The target is an HPt (histidine phosphotransfer) domain-containing protein from Lachnoclostridium sp. An196, and the sequence here may be just one domain of it. Its site is mostly helical, mixing hydrophobic side chains with charged and polar ones.

Target: MMKENGPQINGPGSERKMTPEEFYKEIGADYQTALSRMMGNQGLLARMLKKFENDRNYEALEKAMEENDYEGIFAAAHTLKGVAGNLELTPLYETCTRLSDATRGGKKDGDVQGLFLAVREAYRNVMENVKKLA

Starting design, a 78-residue minibinder with two helices: DDEDEREDLEILRAFVERVLRKIREERRRRRGGGSEEERRRVRRFIRLAFRLFQLIMFFREQEEEEEEERRRRRRRRR

This is the structural model for those sequences.
């Protein structure tokens, strides 16, 4: 029953598992750079990506956004930026960079809501695909 | 999983040993110093090892905080 108009993406628990290389292609980031950061060890890269599945900082970011807590927004976005950089999750890194810069020191510089929505899209794309890793 | 964590730390240990071996090899080959390119490669390897160590410790700290929070919640309910 997988005849939908969208991509051929099975739901959770699918037997087809995504490789780290396919993962990076799907999120628009560079697999070889990520692999190099992990000393050429694909298993290590996969394990680090799986640990990101348990990220708590995005939830903290959402809460800070709901509360208009700009210092909290900065703290969560800054932490996500660091982890995304280390994992070479480029769109998430870039969007978190912009949001953290806009809220550094608790300021509200520009369209913080729009910057958050960009983070949300990048984060959701990462999380949807990390669940598919072997 | 404790076994996966132990494996990650062993991979890091092996990388550090490989970097040290490369440093010793470059000193033997180039008595008195290596080329700037070789020094750049060594610094890059050291930076990669440090960043990976920080990432492993970051996730470990986050997992410990989550476990402590769950223990506190269980104590309050009892």
């Amino acid at each position: 029953m997988m005849k939908e108009n969208g991509p051929q993406i099975n739901g959770p628990g699918s037997e087809r598992k995504m490789t780290p290389e396919e993962f990076y292609k799907e999120i628009g980031a560079d697999y070889q750079t990520a692999l190099s950061r992990m000393m050429g060890n694909q298993g290590l890269l996969a394990r680090m990506l799986k640990k990101f599945e348990n990220d708590r900082n995005y939830e903290a970011l959402e809460k800070a956004m709901e509360e208009n807590d700009y210092e909290g927004i900065f703290a969560a976005a800054h932490t996500l930026k660091g982890v995304a950089g280390n994992l070479e999750l480029t769109p998430l890194y870039e969007t978190c960079t912009r949001l953290s810069d806009a809220t550094r020191g608790g300021k509200k510089d520009g369209d913080v809501q729009g910057l958050f929505l960009a983070v949300r899209e990048a984060y959701r794309n990462v999380m949807e695909n990390v669940k598919k890793l072997a | 999983d404790d076994e996966d964590e132990r494996e990650d730390l062993e991979i890091l240990r092996a990388f550090v040993e490989r970097v040290l071996r490369k440093i010793r090899e470059e000193r033997r080959r180039r008595r008195g110093g290596g080329s700037e390119e070789e020094r750049r490669r060594v610094r890059r390897f050291i930076r990669l090892a440090f960043r990976l160590f920080q990432l492993i410790m970051f996730f470990r700290e986050q997992e410990e905080e989550e476990e402590e929070e769950r223990r506190r919640r269980r104590r309050r309910r009892r």

All structures and outcomes here are model predictions rather than laboratory measurements. Each variant is built on and compared with the reference, meaning the best design so far. Substitutions are always in the binder.

With alanine in place of Leu12 and aspartate in place of Glu63, the design ranks lower. Asp63 keeps the salt bridge to target Lys51, while Ala12 loses leucine's faint contact with target Met39. Either shortening could be responsible.

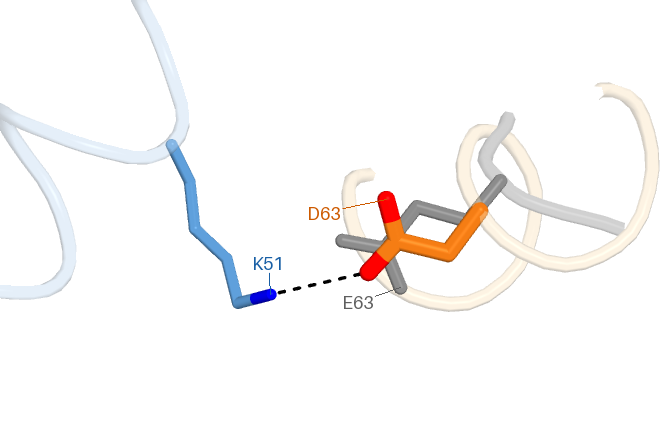
Aspartate in place of Glu63 beside target Lys51, with the old side chain gray, the new one orange and target residues blue. The close-ups each come from a single predicted structure, whose polar contacts are dashed; a bond that most other predictions lack is treated as absent in the text.

Threonine in place of Glu5 ranks higher and becomes the reference. Neither residue contacts the target steadily, but binder Asp4 gains a salt bridge to target Lys51, so the benefit may be indirect.

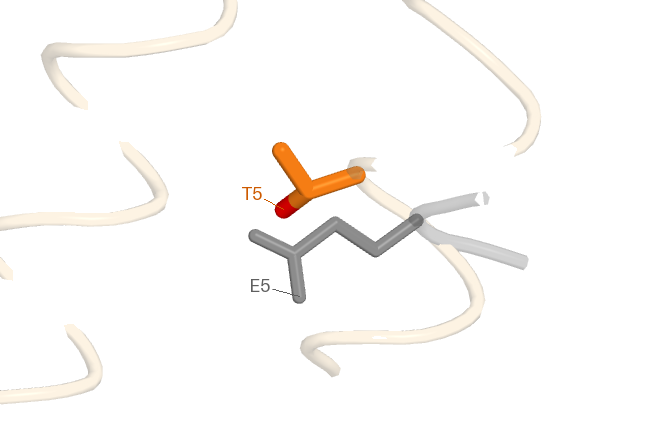
Threonine in place of Glu5, with no target residue near enough to draw.

Isoleucine in place of Gln62 scores far below the reference. Glutamine brushes the polar target stretch from Asn54 to Asn57, and isoleucine grazes only Asn54 and Arg56. Binder Asp4 also loses its salt bridge and Phe59 its packing on target Met48, suggesting a wider disturbance.

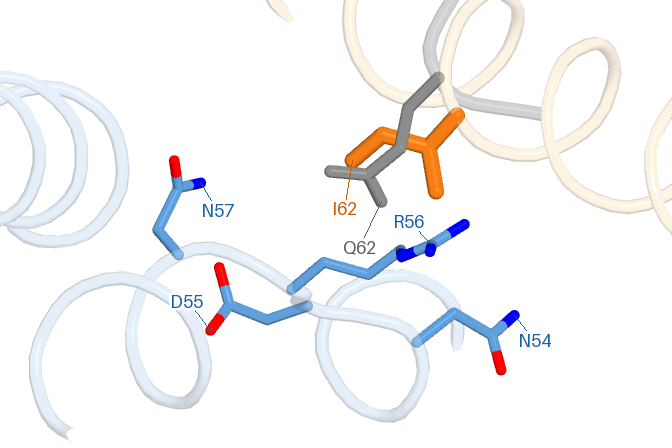
Isoleucine in place of Gln62, near target Asn54, Asp55, Arg56 and Asn57.

Methionine in place of Phe58 plus glutamine in place of Glu63 is predicted to impair binding. Methionine retains the ring's contact with target Val83 but not Thr79, and neutral glutamine loses the salt bridge to Lys51. Binder Asp8 picks up that lysine and Met48, apparently without making up the difference.

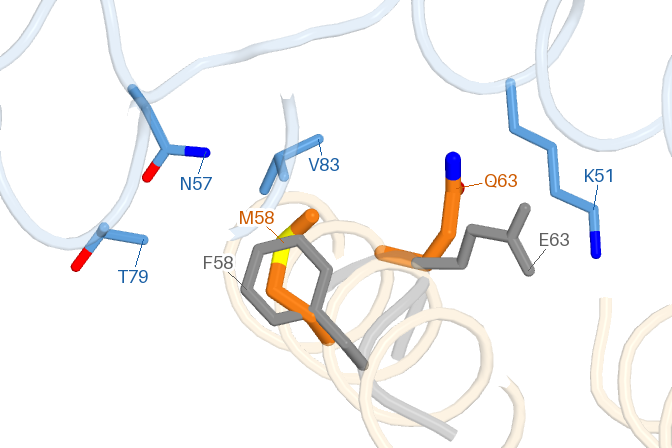
Methionine in place of Phe58 and glutamine in place of Glu63, with target Lys51, Thr79 and Val83.

A variant with isoleucine in place of Val16 and leucine in place of Glu63 ranks far lower and cannot be placed reliably on the target. Val16 has no stable contact to lose, whereas Glu63 pairs with target Lys51, as leucine cannot. The lost charge is a plausible but untested cause.

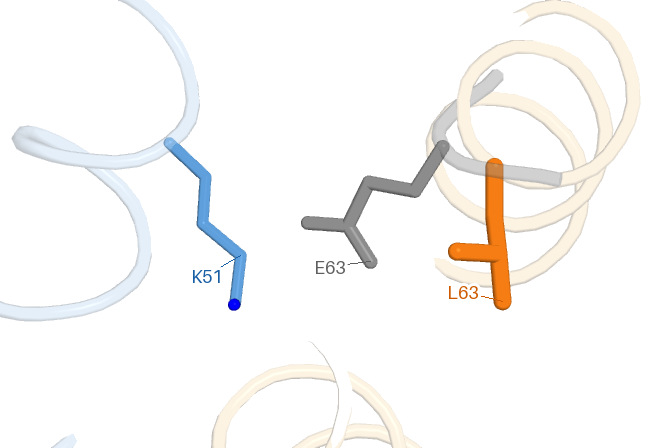
Leucine in place of Glu63, beside target Lys51.

Leucine in place of Phe15 with phenylalanine in place of Gln62 also scores far lower, leaving the binding mode uncertain. The pair removes a ring resting on target Met39 and adds one beside the polar stretch around Asn54. Their effects cannot be separated.

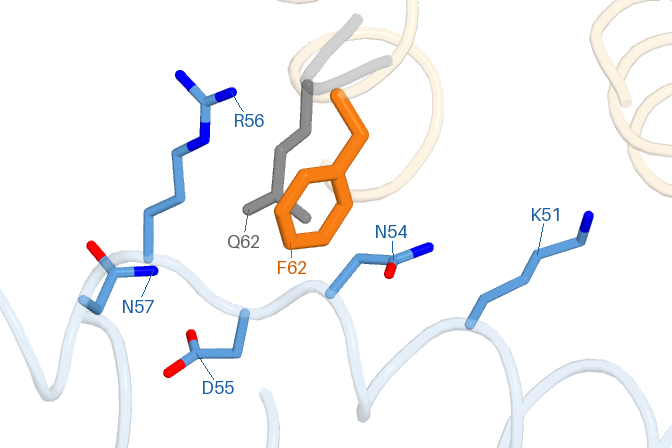
Phenylalanine in place of Gln62, near target Lys51 and Asn54 through Asn57.

Aspartate in place of Glu7 and tyrosine in place of Ile56 together rank far lower, and no dependable complex emerges. In the reference, Glu7 forms a salt bridge with target Arg47 and Ile56 grazes Met48. The shorter acid may fall short, or the ring may not fit.

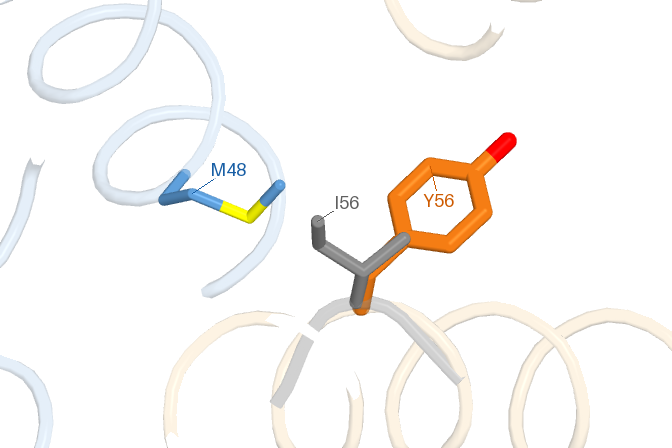
Tyrosine in place of Ile56, beside target Met48.

Glycine in place of Asp8, combined with lysine in place of Glu66, is predicted to impair binding severely, with no trustworthy placement. Glycine removes a side chain that lies against target Leu44 and pairs with Arg47, and it tends to destabilize helices. Lysine brings positive charge to where Glu66 meets target Arg56.

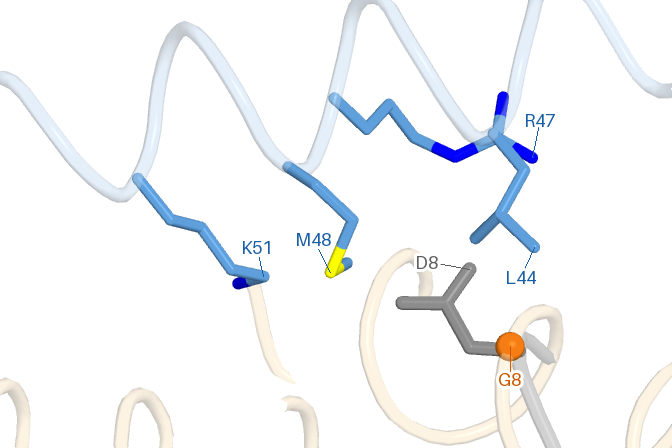
Glycine in place of Asp8, with target Leu44, Arg47, Met48 and Lys51.

With phenylalanine in place of Ala49 and tryptophan in place of Ile56, the design scores far below the reference and its docking is unresolved. The original residues only skim target Met39 and Met48, respectively. Crowding is a reasonable guess, as both aromatic replacements of Ile56 fare badly, though neither comes alone.

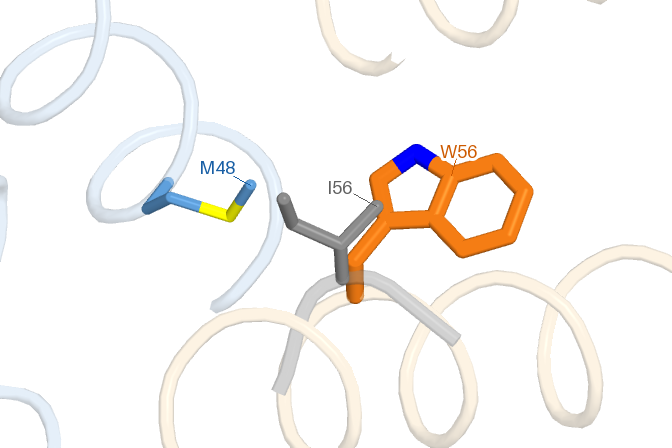
Tryptophan in place of Ile56, beside target Met48.

Tyrosine in place of both Asp4 and Glu66 ranks lower. Tyr4 lies against target Lys51 and makes a backbone hydrogen bond with Arg47, while Tyr66 keeps the contact with Arg56. Binder Asp4 and Glu63 no longer supply salt bridges to Lys51, and although Asp8 gains one, the exchange seems unfavorable.

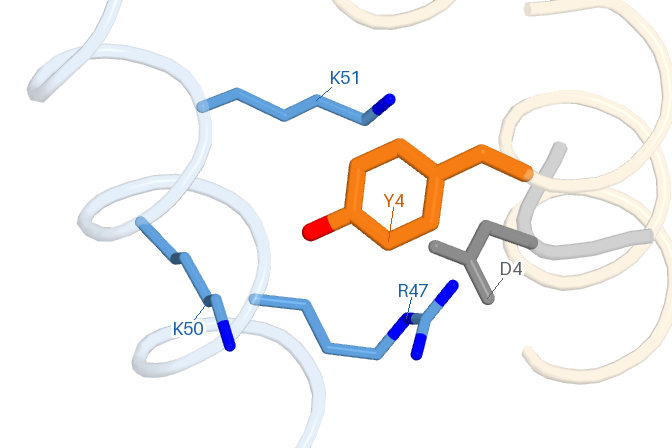
Tyrosine in place of Asp4, near target Arg47, Lys50 and Lys51.

Tryptophan in place of Phe58 with leucine in place of Phe59 is predicted to improve binding, and this becomes the reference. Trp58 keeps target Val83, leaves Thr79, and reaches Lys51 and Phe52, both previously covered by Phe59. It also hydrogen bonds to target Asp55, which phenylalanine's ring cannot do. Leu59 stays on Met48 and Lys51, perhaps making room for the larger neighbor.

The binder shifts too: its Asp8, Leu12 and Phe15 gain target Met48, Leu44 and Met38, respectively, while Asp4 and Glu7 lose their salt bridges. The credit belongs to the pair.

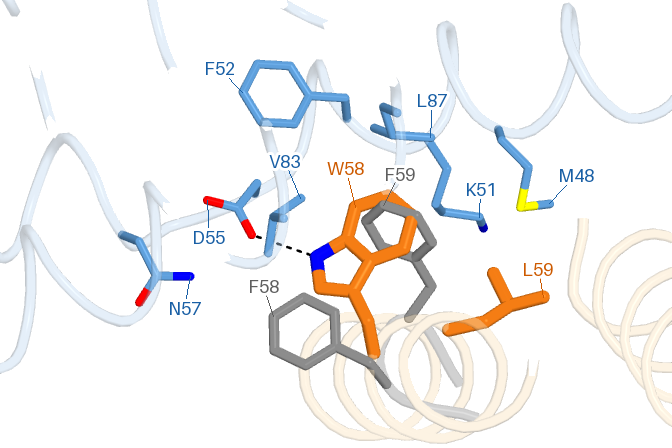
Tryptophan in place of Phe58 and leucine in place of Phe59, with target Met48, Lys51, Phe52, Asp55 and Val83.

Glutamate in place of Asp4 and isoleucine in place of Arg51 score above the reference and are both carried forward. Glu4 reaches target Arg47, where aspartate had no lasting contact. Binder Arg51 hydrogen bonds to target Asn86 but sits close to the like-charged Arg37. Isoleucine gives up that bond and still packs against both, probably relieving repulsion. Binder Leu12, Leu55 and Trp58 also gain target Met48, so the benefit may have several sources.

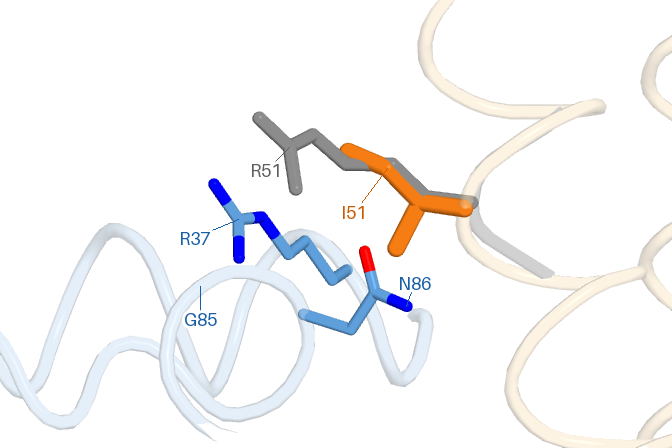
Isoleucine in place of Arg51, with target Arg37, Gly85 and Asn86.

Glutamate in place of Asp8 ranks far lower. It preserves the salt bridge to target Arg47 and the contact with Leu44, but no longer packs against the arginine. Binder Thr5 loses a hydrogen bond to target Lys51, and Leu12 comes off Leu44 and Met48. The extra methylene may push the first helix out of position.

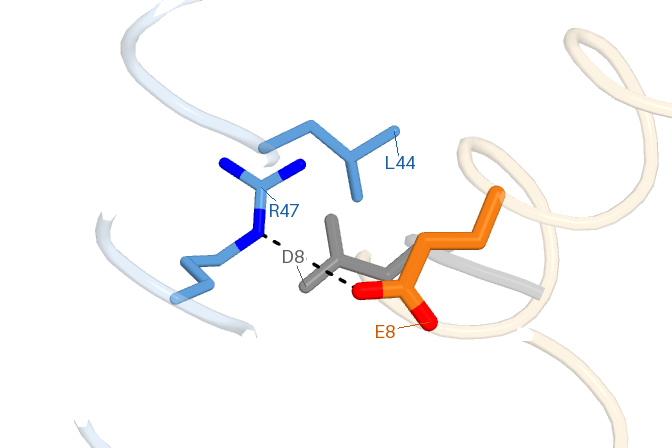
Glutamate in place of Asp8, with target Leu44 and Arg47.

Tyrosine in place of Leu48 plus serine in place of Gln54 scores lower. Tyrosine keeps target Arg37 and adds Ser36, but serine hardly reaches Asn86, which glutamine both packs against and hydrogen bonds to. That loss may outweigh the added packing.

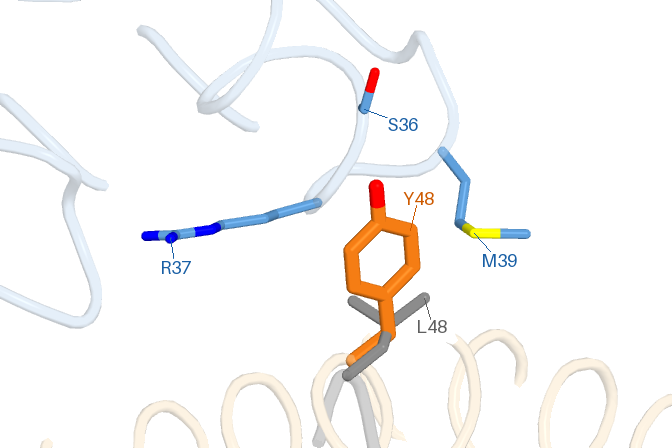
Tyrosine in place of Leu48, near target Ser36, Arg37 and Met39.

Glutamate in place of Asp1 and leucine in place of Ile11 leave the ranking about level, and the reference stands. Both positions look peripheral: the first loses a glancing contact with target Lys51, and the second still brushes Asn41 but no longer Leu44 or Arg47.

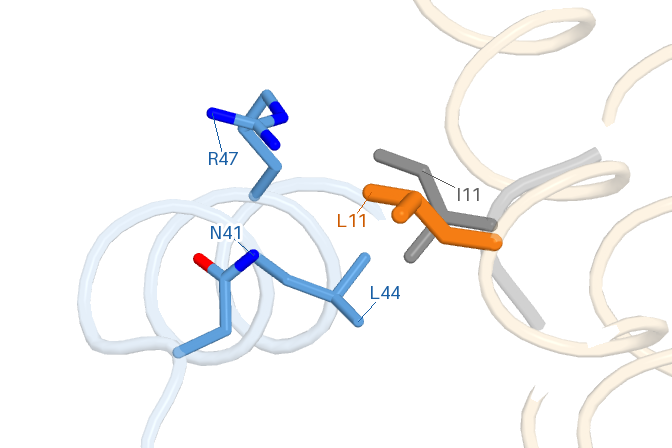
Leucine in place of Ile11, near target Asn41, Leu44 and Arg47.

Lysine in place of Trp58 with glutamate in place of Gln62 ranks far lower, giving no credible bound arrangement. Lysine puts a charge where the ring covers target Met48, Phe52, Val83 and Leu87. Glutamate cannot donate the hydrogen bond that glutamine makes to the backbone of target Lys51.

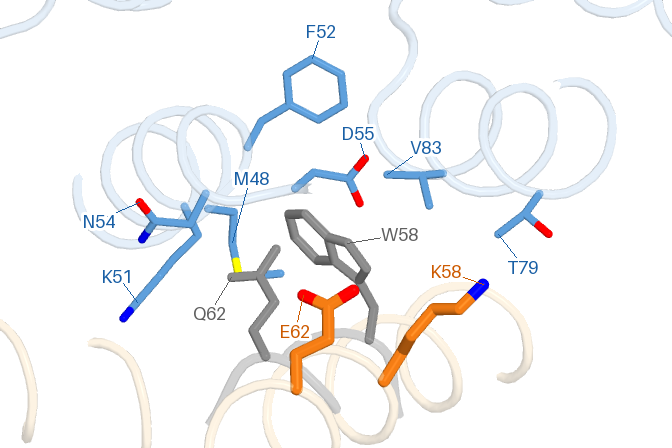
Lysine in place of Trp58 and glutamate in place of Gln62, laid onto the reference pose near target Lys51, Phe52 and Val83.

Tryptophan in place of Asp8 together with lysine in place of Trp58 likewise scores far lower, without a reliable placement. The binder loses both its salt bridge to target Arg47 and its central ring. Lys58 recurs in these poorly ranked variants, but position 8 is sensitive in its own right.

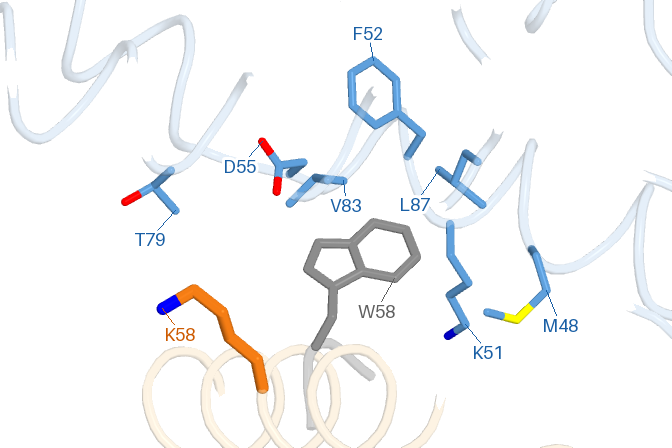
Lysine in place of Trp58, laid onto the reference pose near target Met48, Phe52, Val83 and Leu87.

Isoleucine in place of Gln62, now on the current reference, ranks about the same and is not kept. It trades the hydrogen bond to target Lys51's backbone for packing on Lys51 and Asn54. The same substitution was very costly earlier, so its effect appears to depend on the surrounding residues and pose.

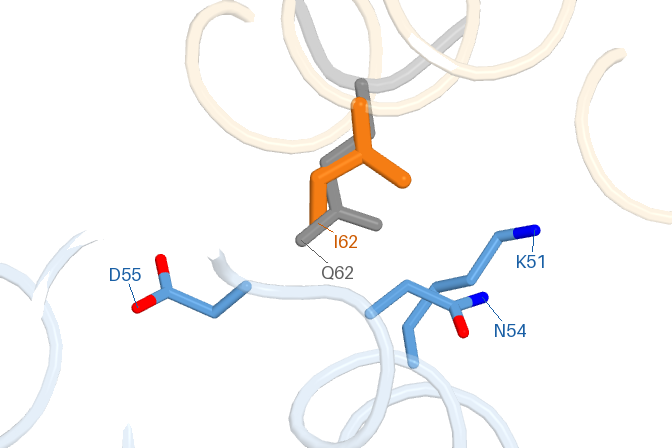
Isoleucine in place of Gln62, near target Lys51, Asn54 and Asp55.

The best design overall carries Glu4, Thr5, Ile51, Trp58 and Leu59. It ranks far above the start, with a confidently predicted interface.

Final design: DDEETREDLEILRAFVERVLRKIREERRRRRGGGSEEERRRVRRFIRLAFILFQLIMWLREQEEEEEEERRRRRRRRR

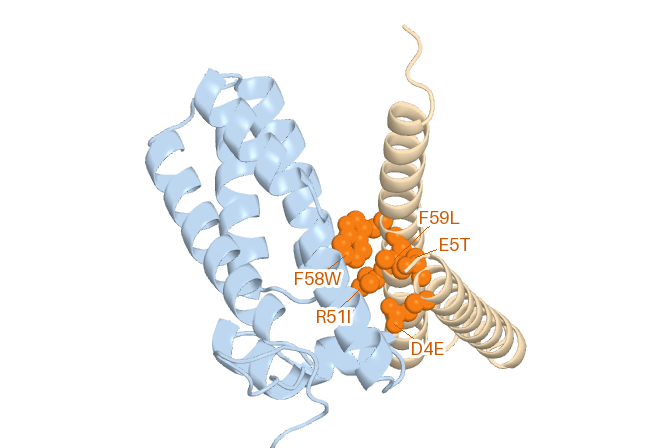
The final complex, with the target pale blue, the binder pale orange and side chains that differ from the start as orange spheres.

For this target, the predictions favor hydrophobic cover of its Met48, Phe52, Val83 and Leu87, centered on a binder tryptophan at 58 that also hydrogen bonds to target Asp55, with leucines at 55 and 59. On the first helix, they favor a short acid at 8 against target Arg47, with binder Leu12 and Phe15 covering target Leu44 and nearby methionines. Around target Arg37 and Asn86, the preferred design has an uncharged side chain at 51 and a hydrogen-bonding glutamine at 54.

The clearest thing to avoid is lengthening binder Asp8, even with its charge intact. Lysine at 58, aromatics at 56 and a shortened side chain at 54 also look unfavorable, though each appears only alongside another substitution.